# Substitutions in a nanobody against an EthD family reductase

Target, an EthD family reductase from the Bacteroidota/Chlorobiota group (possibly a single domain): MVKLVAMYKTPSDIEMFEKHYFEKHMPLVDVIPGLIKSEVSKLKVLPGTESEYYMMTEMYYEDMDAFNAAMGSPEGKASARDLANFAKNRVDFFLGKVK

Starting nanobody: QVQLVESGGGSVQAGGSLRLSCAASGSISEIARYGWFRQAPGKEREGVAALNIELEQTYYANSVKGRFTVSLDNAKNTVYLQMNSLKPEDTALYYCAASKSWFGGLLSPEEADYWGQGTQVTVSA

Predicted structure:
């Protein structure tokens, strides 16, 4: 099992970010072929520390073949393209291999 | 199917400039990233620049940052590599490549779905 991890930096307008994310962006993610599940977490830093990350989304795929097919799909590309509408230059991506 | 055809290679003295072109044709709406690779004699093929269409971002190898610029002309479906302040170590066969996957910055050879034939760049001291 593998996962795509999106780490969103604190937006300048949290209300607009969350409205677009849950009303527009997540519907685009939900139709990506091969997606098993997604999990959205709002992040709190450890007390007395700092982080620029506000929210994390974990998107699960069965294996690397399913992941690669999803990243090349029209739906996968549409979800990536939508990032410019609410998180341009404010998101970092990771591929996690679930052990 | 996508076809990639490079042009613009040649010989130049150190400090000079060249502009490479990569004309894309066929099912080009499938492409999410373009990349430029180079391979010097006796060395492994390395990615030097990439353009991610979906994220609207460009990426460069440390060895070429500030000297090379990748761009896309959508009207001509042509990717450019502007190479300035060229050095003898930039001498290589330069390849255009494309990937359907939006996930990534610089392409690795494994991520490339399509390759051009290459164009030679020679930089003399």
């Amino acid at each position: 099992m593998v996962k795509l991890v999106a780490m969103y930096k604190t937006p300048s307008d949290i209300e607009m970010f969350e409205k677009h994310y849950f009303e527009k962006h997540m519907p685009l993610v939900d139709v990506i072929p091969g997606l098993i599940k997604s999990e959205v977490s709002k992040l709190k830093v450890l007390p007395g520390t700092e982080s620029e990350y506000y929210m994390m989304t974990e998107m699960y795929y069965e294996d690397m073949d399913a992941f690669n097919a999803a990243m090349g799909s029209p739906e996968g590309k549409a979800s990536a393209r939508d990032l410019a509408n609410f998180a341009k230059n404010r998101v970092d991506f990771f591929l996690g291999k679930v052990k | 199917q996508v076809q990639l055809v490079e042009s613009g290679g040649g010989s130049v003295q150190a400090g000079g400039s060249l502009r490479l072109s990569c004309a894309a044709s066929g099912s080009i709406s499938e492409i999410a990233r373009y990349g430029w690779f180079r391979q010097a004699p006796g060395k492994e093929r390395e990615g030097v620049a990439a353009l991610n269409i979906e994220l609207e971002q460009t990426y460069y190898a440390n060895s070429v940052k500030g000297r090379f610029t990748v761009s896309l002309d959508n009207a001509k479906n042509t990717v450019y590599l502007q190479m300035n302040s060229l050095k003898p170590e930039d001498t290589a066969l330069y390849y255009c490549a494309a990937s359907k996957s939006w996930f990534g910055g610089l392409l690795s050879p494994e991520e490339a779905d399509y390759w051009g034939q290459g164009t030679q760049v020679t930089v003399s001291a």

The site combines helical target residues (F67, N68, M71, G72, K77, A80, R81, L83) with strand residues (L4, V91, F93, F94, L95), so it offers both hydrophobic surface and positive charge. Numbering is sequential along each chain, with no antibody scheme. All structures are predicted, and each substitution's effect is judged from a model's assessment of the interface, without any measurement. The starting nanobody is the first running best.

## 1. E54Q + K100D + W102T

In the binder's CDR2, E54 lies against target K77 and forms a salt bridge with R81. In CDR3, K100 only grazes the target, while W102 contacts target L4, M71, K77, A80 and F93 and hydrogen-bonds to the M71 and G76 backbones. The modelled interface deteriorates sharply, leaving no reliable pose. Losing either the acid or the large ring could be responsible.

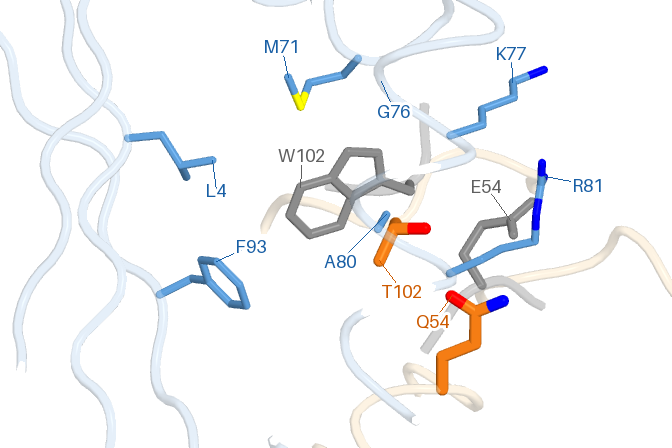
W102T and E54Q near target M71, K77, R81 and F93, with old side chains gray, new ones orange and target residues blue. In every panel, a dashed line is a polar contact in that particular model; a bond that most other predictions lack is treated as absent in the text.

## 2. E54Y

Now E54, the partner of target K77 and R81, changes alone. The design is much less likely to bind, by the model, which cannot place it with confidence. Tyrosine is bulky and neutral, probably a poor match for two basic side chains.

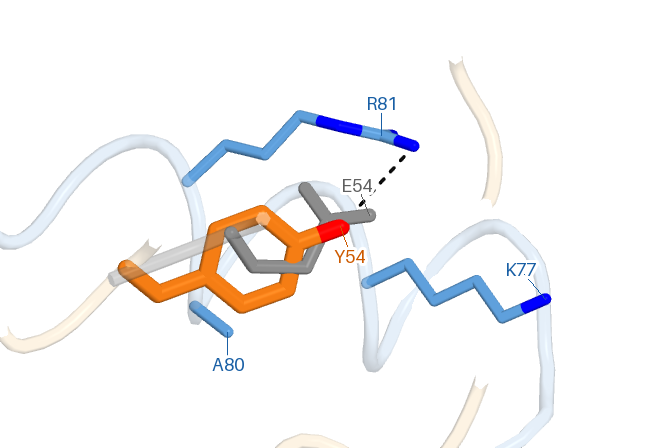
E54Y beside target K77, A80 and R81.

## 3. L55D + S101D

Binder L55 brushes target A80 and L83, and binder S101 rests on target M71. This pair ranks far lower, with no dependable pose. Both substitutions put charge near hydrophobic surface, where shedding water is costly, so either may be at fault.

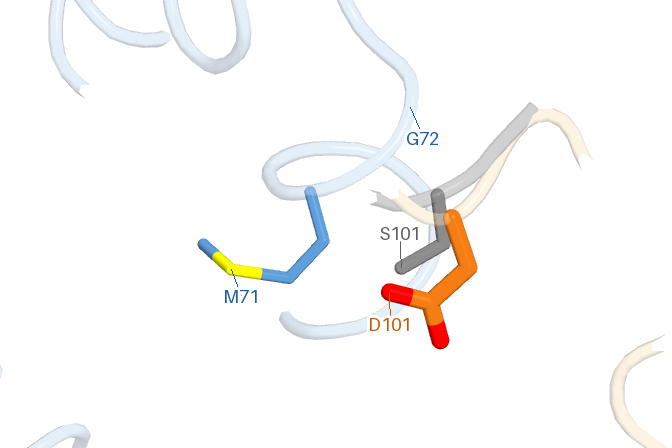
S101D beside target M71 and G72.

## 4. F103Y

In CDR3, F103 sits against target L4, F67, M71 and L95. Adding a hydroxyl is expected to reduce affinity greatly, and the binding mode becomes uncertain. The nonpolar surroundings likely offer that group neither room nor a hydrogen-bond partner.

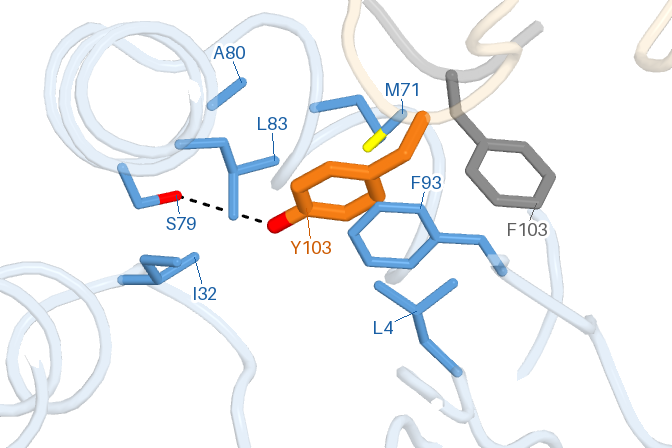
F103Y among target L4, M71, A80, L83 and F93.

## 5. S29T

S29 in CDR1 makes only glancing contact with target K77. The design ranks about level with the running best and is not kept. Threonine touches K77 just as lightly, so its extra methyl seems to have little to do.

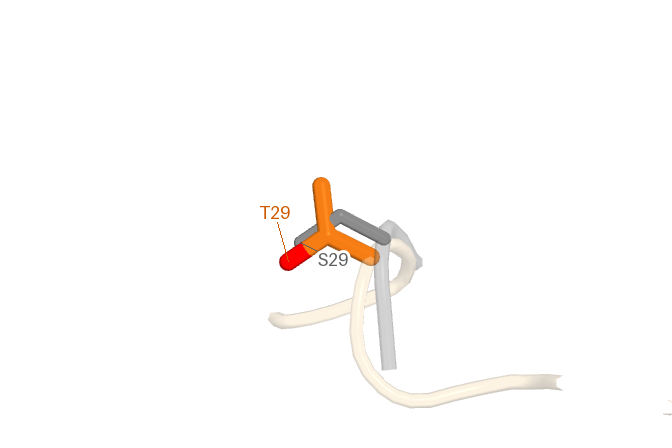
S29T, with no target residue close enough to draw.

## 6. E54D + F103I

This shortens the acid facing target K77 and R81 and replaces the ring that meets target L4, F67, M71 and L95. The result is expected to be a much weaker binder, and no convincing complex emerges. Isoleucine may cover less surface, but this design alone cannot separate the two effects.

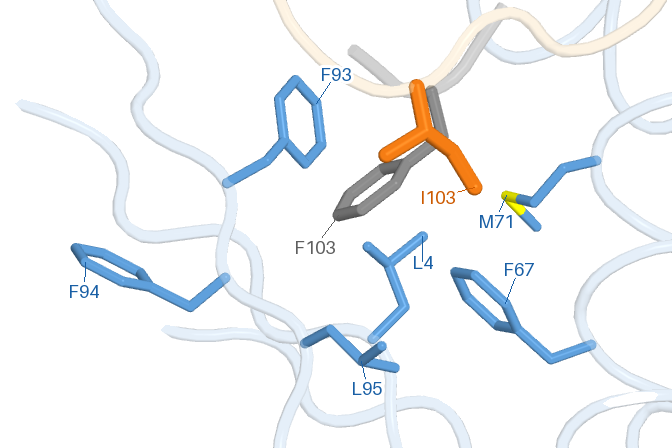
F103I facing target L4, F67, M71 and F93 to L95.

## 7. S101R

Binder S101 is a small residue resting on target M71. With arginine, the design ranks lower. R101 merely skims target N68, and contacts rearrange around it. Binder S29 gains a backbone hydrogen bond to target K77, while L55 reaches target F93 and W102 reaches target F67. However, binder E30 and A32 lose their K77 contacts, and Q57 loses its bond to target N89. The long side chain may not fit where serine does.

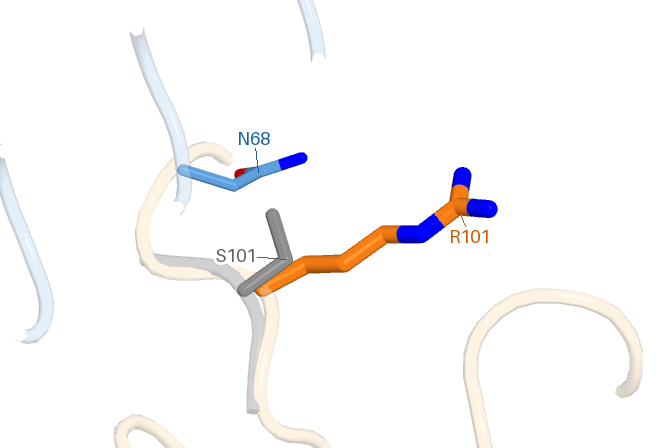
S101R beside target N68.

## 8. E30I + E56V + F103L

Binder E30 makes a backbone hydrogen bond to target K77, E56 pairs with target K88, and F103 occupies the hydrophobic patch around target L4. By the model, binding becomes far less likely, and the pose is unresolved. Two acids and an aromatic ring disappear together, so the cause stays open.

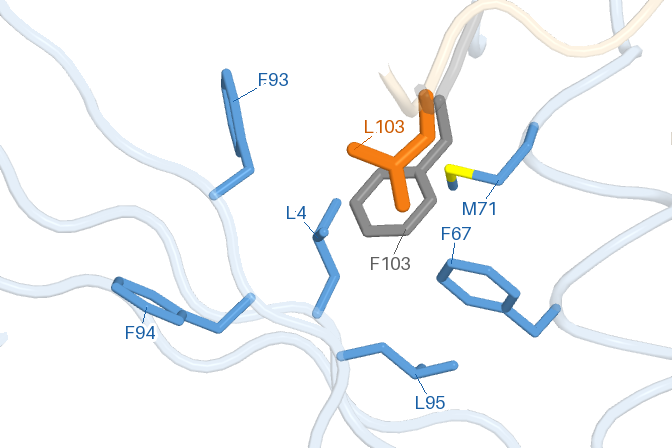
F103L against target L4, F67, M71 and F93 to L95.

## 9. A32N + E54D

A32 in CDR1 and E54 both lean on target K77, and E54 also pairs with target R81. The modelled interface improves, making this the running best. N32 hydrogen-bonds to the target N68 backbone, and D54 forms salt bridges with both K77 and R81.

Binder L55 gains target F93, W102 adds target F67 and a backbone bond to N68, and F103 now lies on target L4 and F93 to L95. The polar contacts of binder E30, E56 and Q57 are lost. The shorter acid may sit better between the two bases, though neither substitution can take sole credit. In hindsight, F103I looks the likelier problem in design 6.

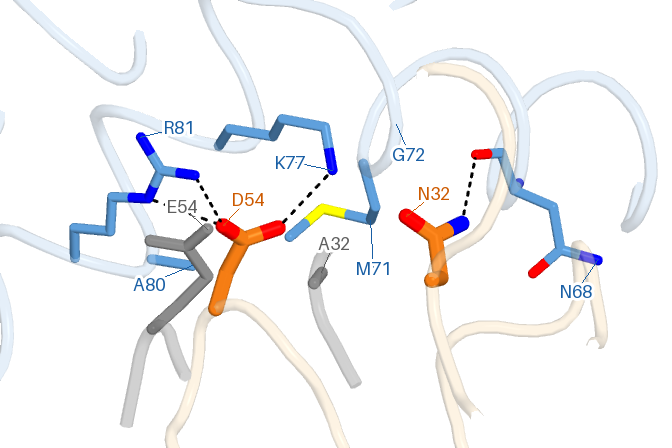
E54D and A32N near target N68, M71, K77 and R81.

## 10. D54W + L55V + F103V

Binder D54 holds target K77 and R81, L55 touches target F93, and F103 covers the strand residues. This combination ranks far below the running best and yields no trustworthy pose. It removes the acid and shrinks two hydrophobic side chains, any of which could matter.

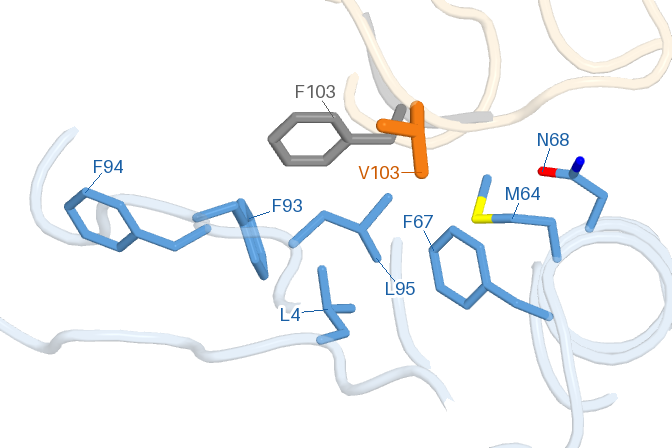
F103V near target L4, F67 and F93 to L95.

## 11. W102F

Binder W102 nestles against target L4, F67, M71 and F93, with a backbone bond to N68. The phenylalanine version is expected to be a far weaker binder, and its placement is uncertain. Being aromatic is apparently not enough: the larger indole may be needed to span this patch.

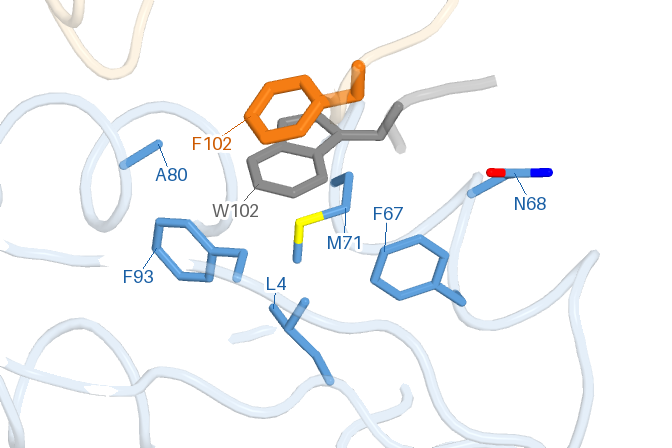
W102F among target L4, F67, N68, M71 and F93.

## 12. S101P

Binder S101 now only brushes target N68. The modelled interface deteriorates severely, with no settled pose. That light contact explains little, but proline restricts the backbone and could misplace the neighbouring W102 and F103.

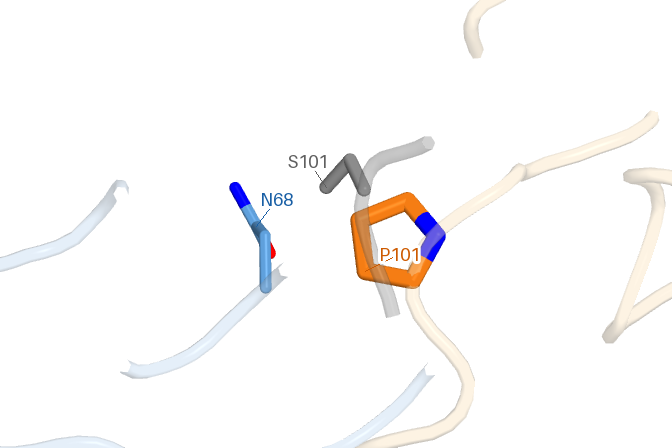
S101P beside target N68.

## 13. Q57R

Q57 in CDR2 is in marginal contact with target N89. This substitution is expected to enhance affinity and joins the running best. R57 hydrogen-bonds to the target V91 backbone and lies against F93. Arginine's reach probably helps, since it can donate to a backbone carbonyl while resting along an aromatic ring.

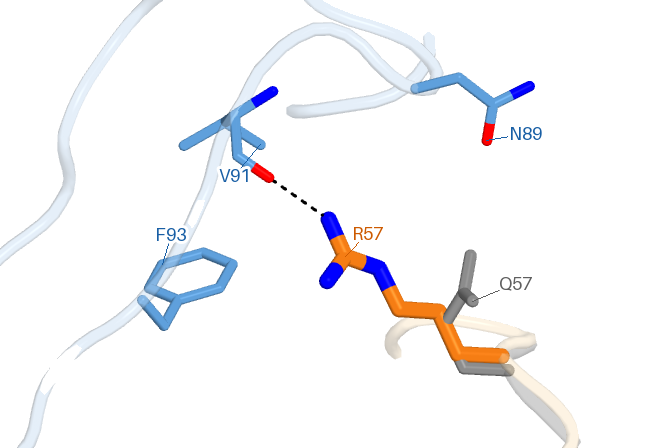
Q57R near target N89, V91 and F93.

## 14. N32S + D54L + F103V

Binder N32 bonds to the target N68 backbone, D54 pairs with target K77 and R81, and F103 covers target L4 and F93 to L95. The design ranks much lower, and its pose shifts. S32 hardly reaches target K77, L54 contacts K77, A80 and R81 without salt bridges, and V103 meets L4, F67 and M71.

Binder E30 and E56 recover their original bonds and W102 regains target A80. However, R57 leaves target F93, and W102 leaves L4 and F67. The recovered contacts apparently cannot offset the losses.

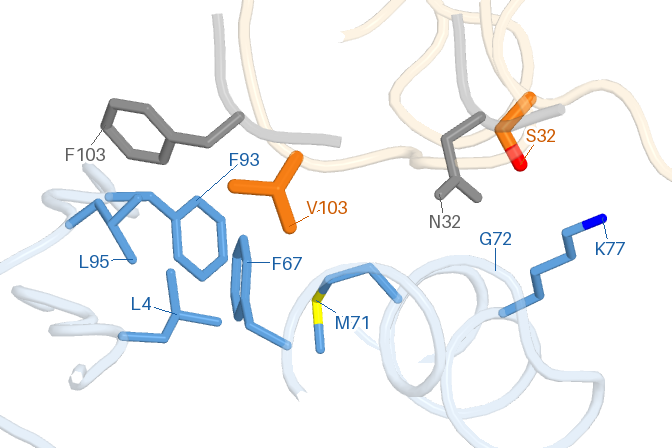
F103V and N32S near target L4, F67, M71 and K77.

## 15. N32Q + R57Y + F103Y

Binder N32 and R57 bond to the target backbone at N68 and V91, while R57 and F103 both touch target F93. The model finds this design much less likely to bind and gives no firm pose. F103Y was already damaging alone, so little can be concluded about the other two.

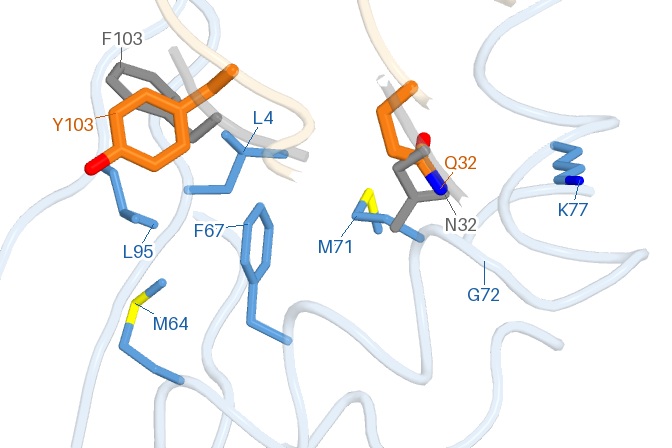
F103Y and N32Q near target L4, F67, M71 and K77.

## 16. E30D + I31M + K100R

Binder E30 has no persistent target contact, I31 grazes target K77, and K100 grazes target N68. The design is expected to be a stronger binder, and all three substitutions are carried forward. M31 makes a backbone hydrogen bond to target K77, and N32 now also rests on target M71. D30 lightly touches target G72 and K77, while R100 still only skims N68. CDR1 may be seated better, but no substitution is isolated.

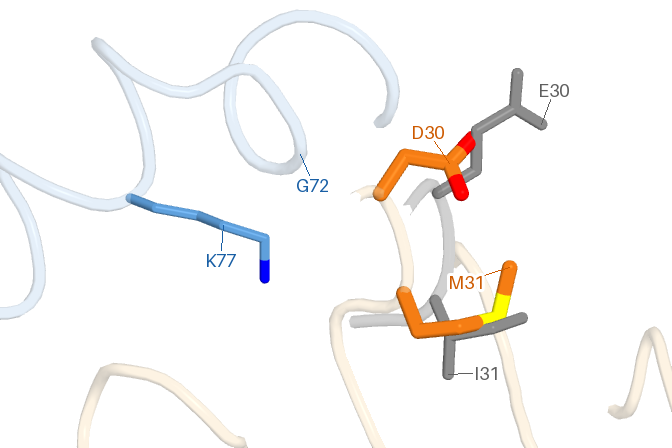
I31M and E30D beside target G72 and K77.

## 17. I53L + D54F

Binder I53 just reaches target K77, and D54 bridges K77 and R81. The pair is expected to reduce affinity heavily, and the model finds no credible pose. Loss of the acid is the likelier cause, in line with E54Y, although I53L may contribute.

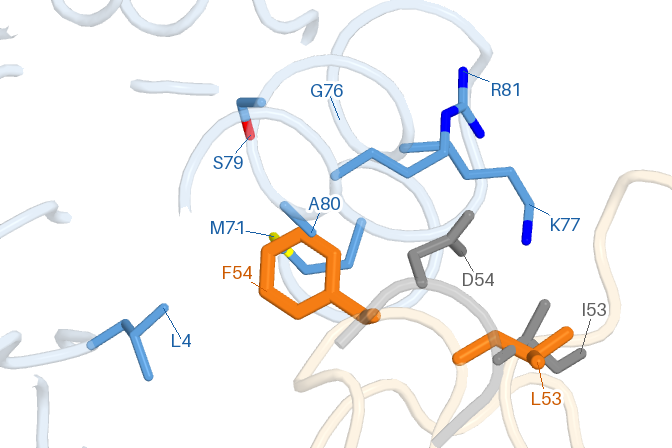
D54F and I53L near target K77, A80 and R81.

## What this target wants from a binder

Design 16 is the best overall, carrying E30D + I31M + A32N + E54D + Q57R + K100R. It ranks far higher than the start, and its predicted interface is confident.

Final nanobody: QVQLVESGGGSVQAGGSLRLSCAASGSISDMNRYGWFRQAPGKEREGVAALNIDLERTYYANSVKGRFTVSLDNAKNTVYLQMNSLKPEDTALYYCAASRSWFGGLLSPEEADYWGQGTQVTVSA

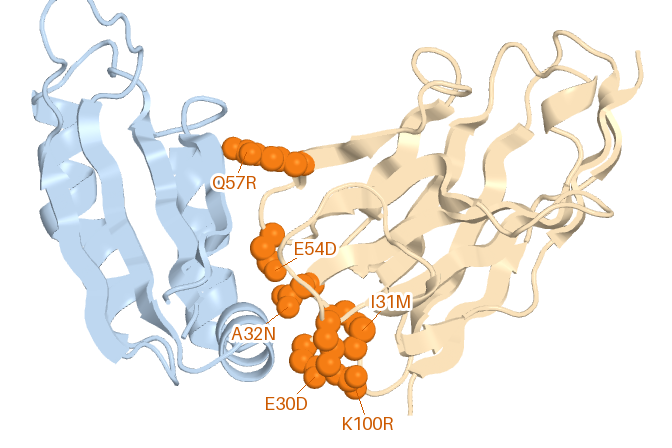
The final complex, with the target pale blue, the binder pale orange and side chains that differ from the start as orange spheres.

The predictions favor an aromatic core in CDR3, with W102 on target L4, F67, M71 and F93, and F103 on target L4 and F93 to L95. Even the conservative W102F and F103Y are strongly disfavored. Aliphatic residues at 103 also fare badly, though they appear only in combinations.

In CDR2, the predictions favor an acid at 54 facing target K77 and R81, with aspartate in the best design. Every design with a neutral residue there ranks far lower. Binder L55 and R57 flank target F93, and arginine at 57, which also bonds to the V91 backbone, is the one gain traced to a single substitution.

In CDR1, the favored design uses the small polar N32 to bond to the target N68 and G72 backbones, and the M31 backbone to engage target K77. Binder position 29 tolerates threonine, while 101 is best left as serine among the residues tried. Avoid bulk or rigidity at 101, losing the charge at 54, and shrinking or adding polarity to the CDR3 aromatics.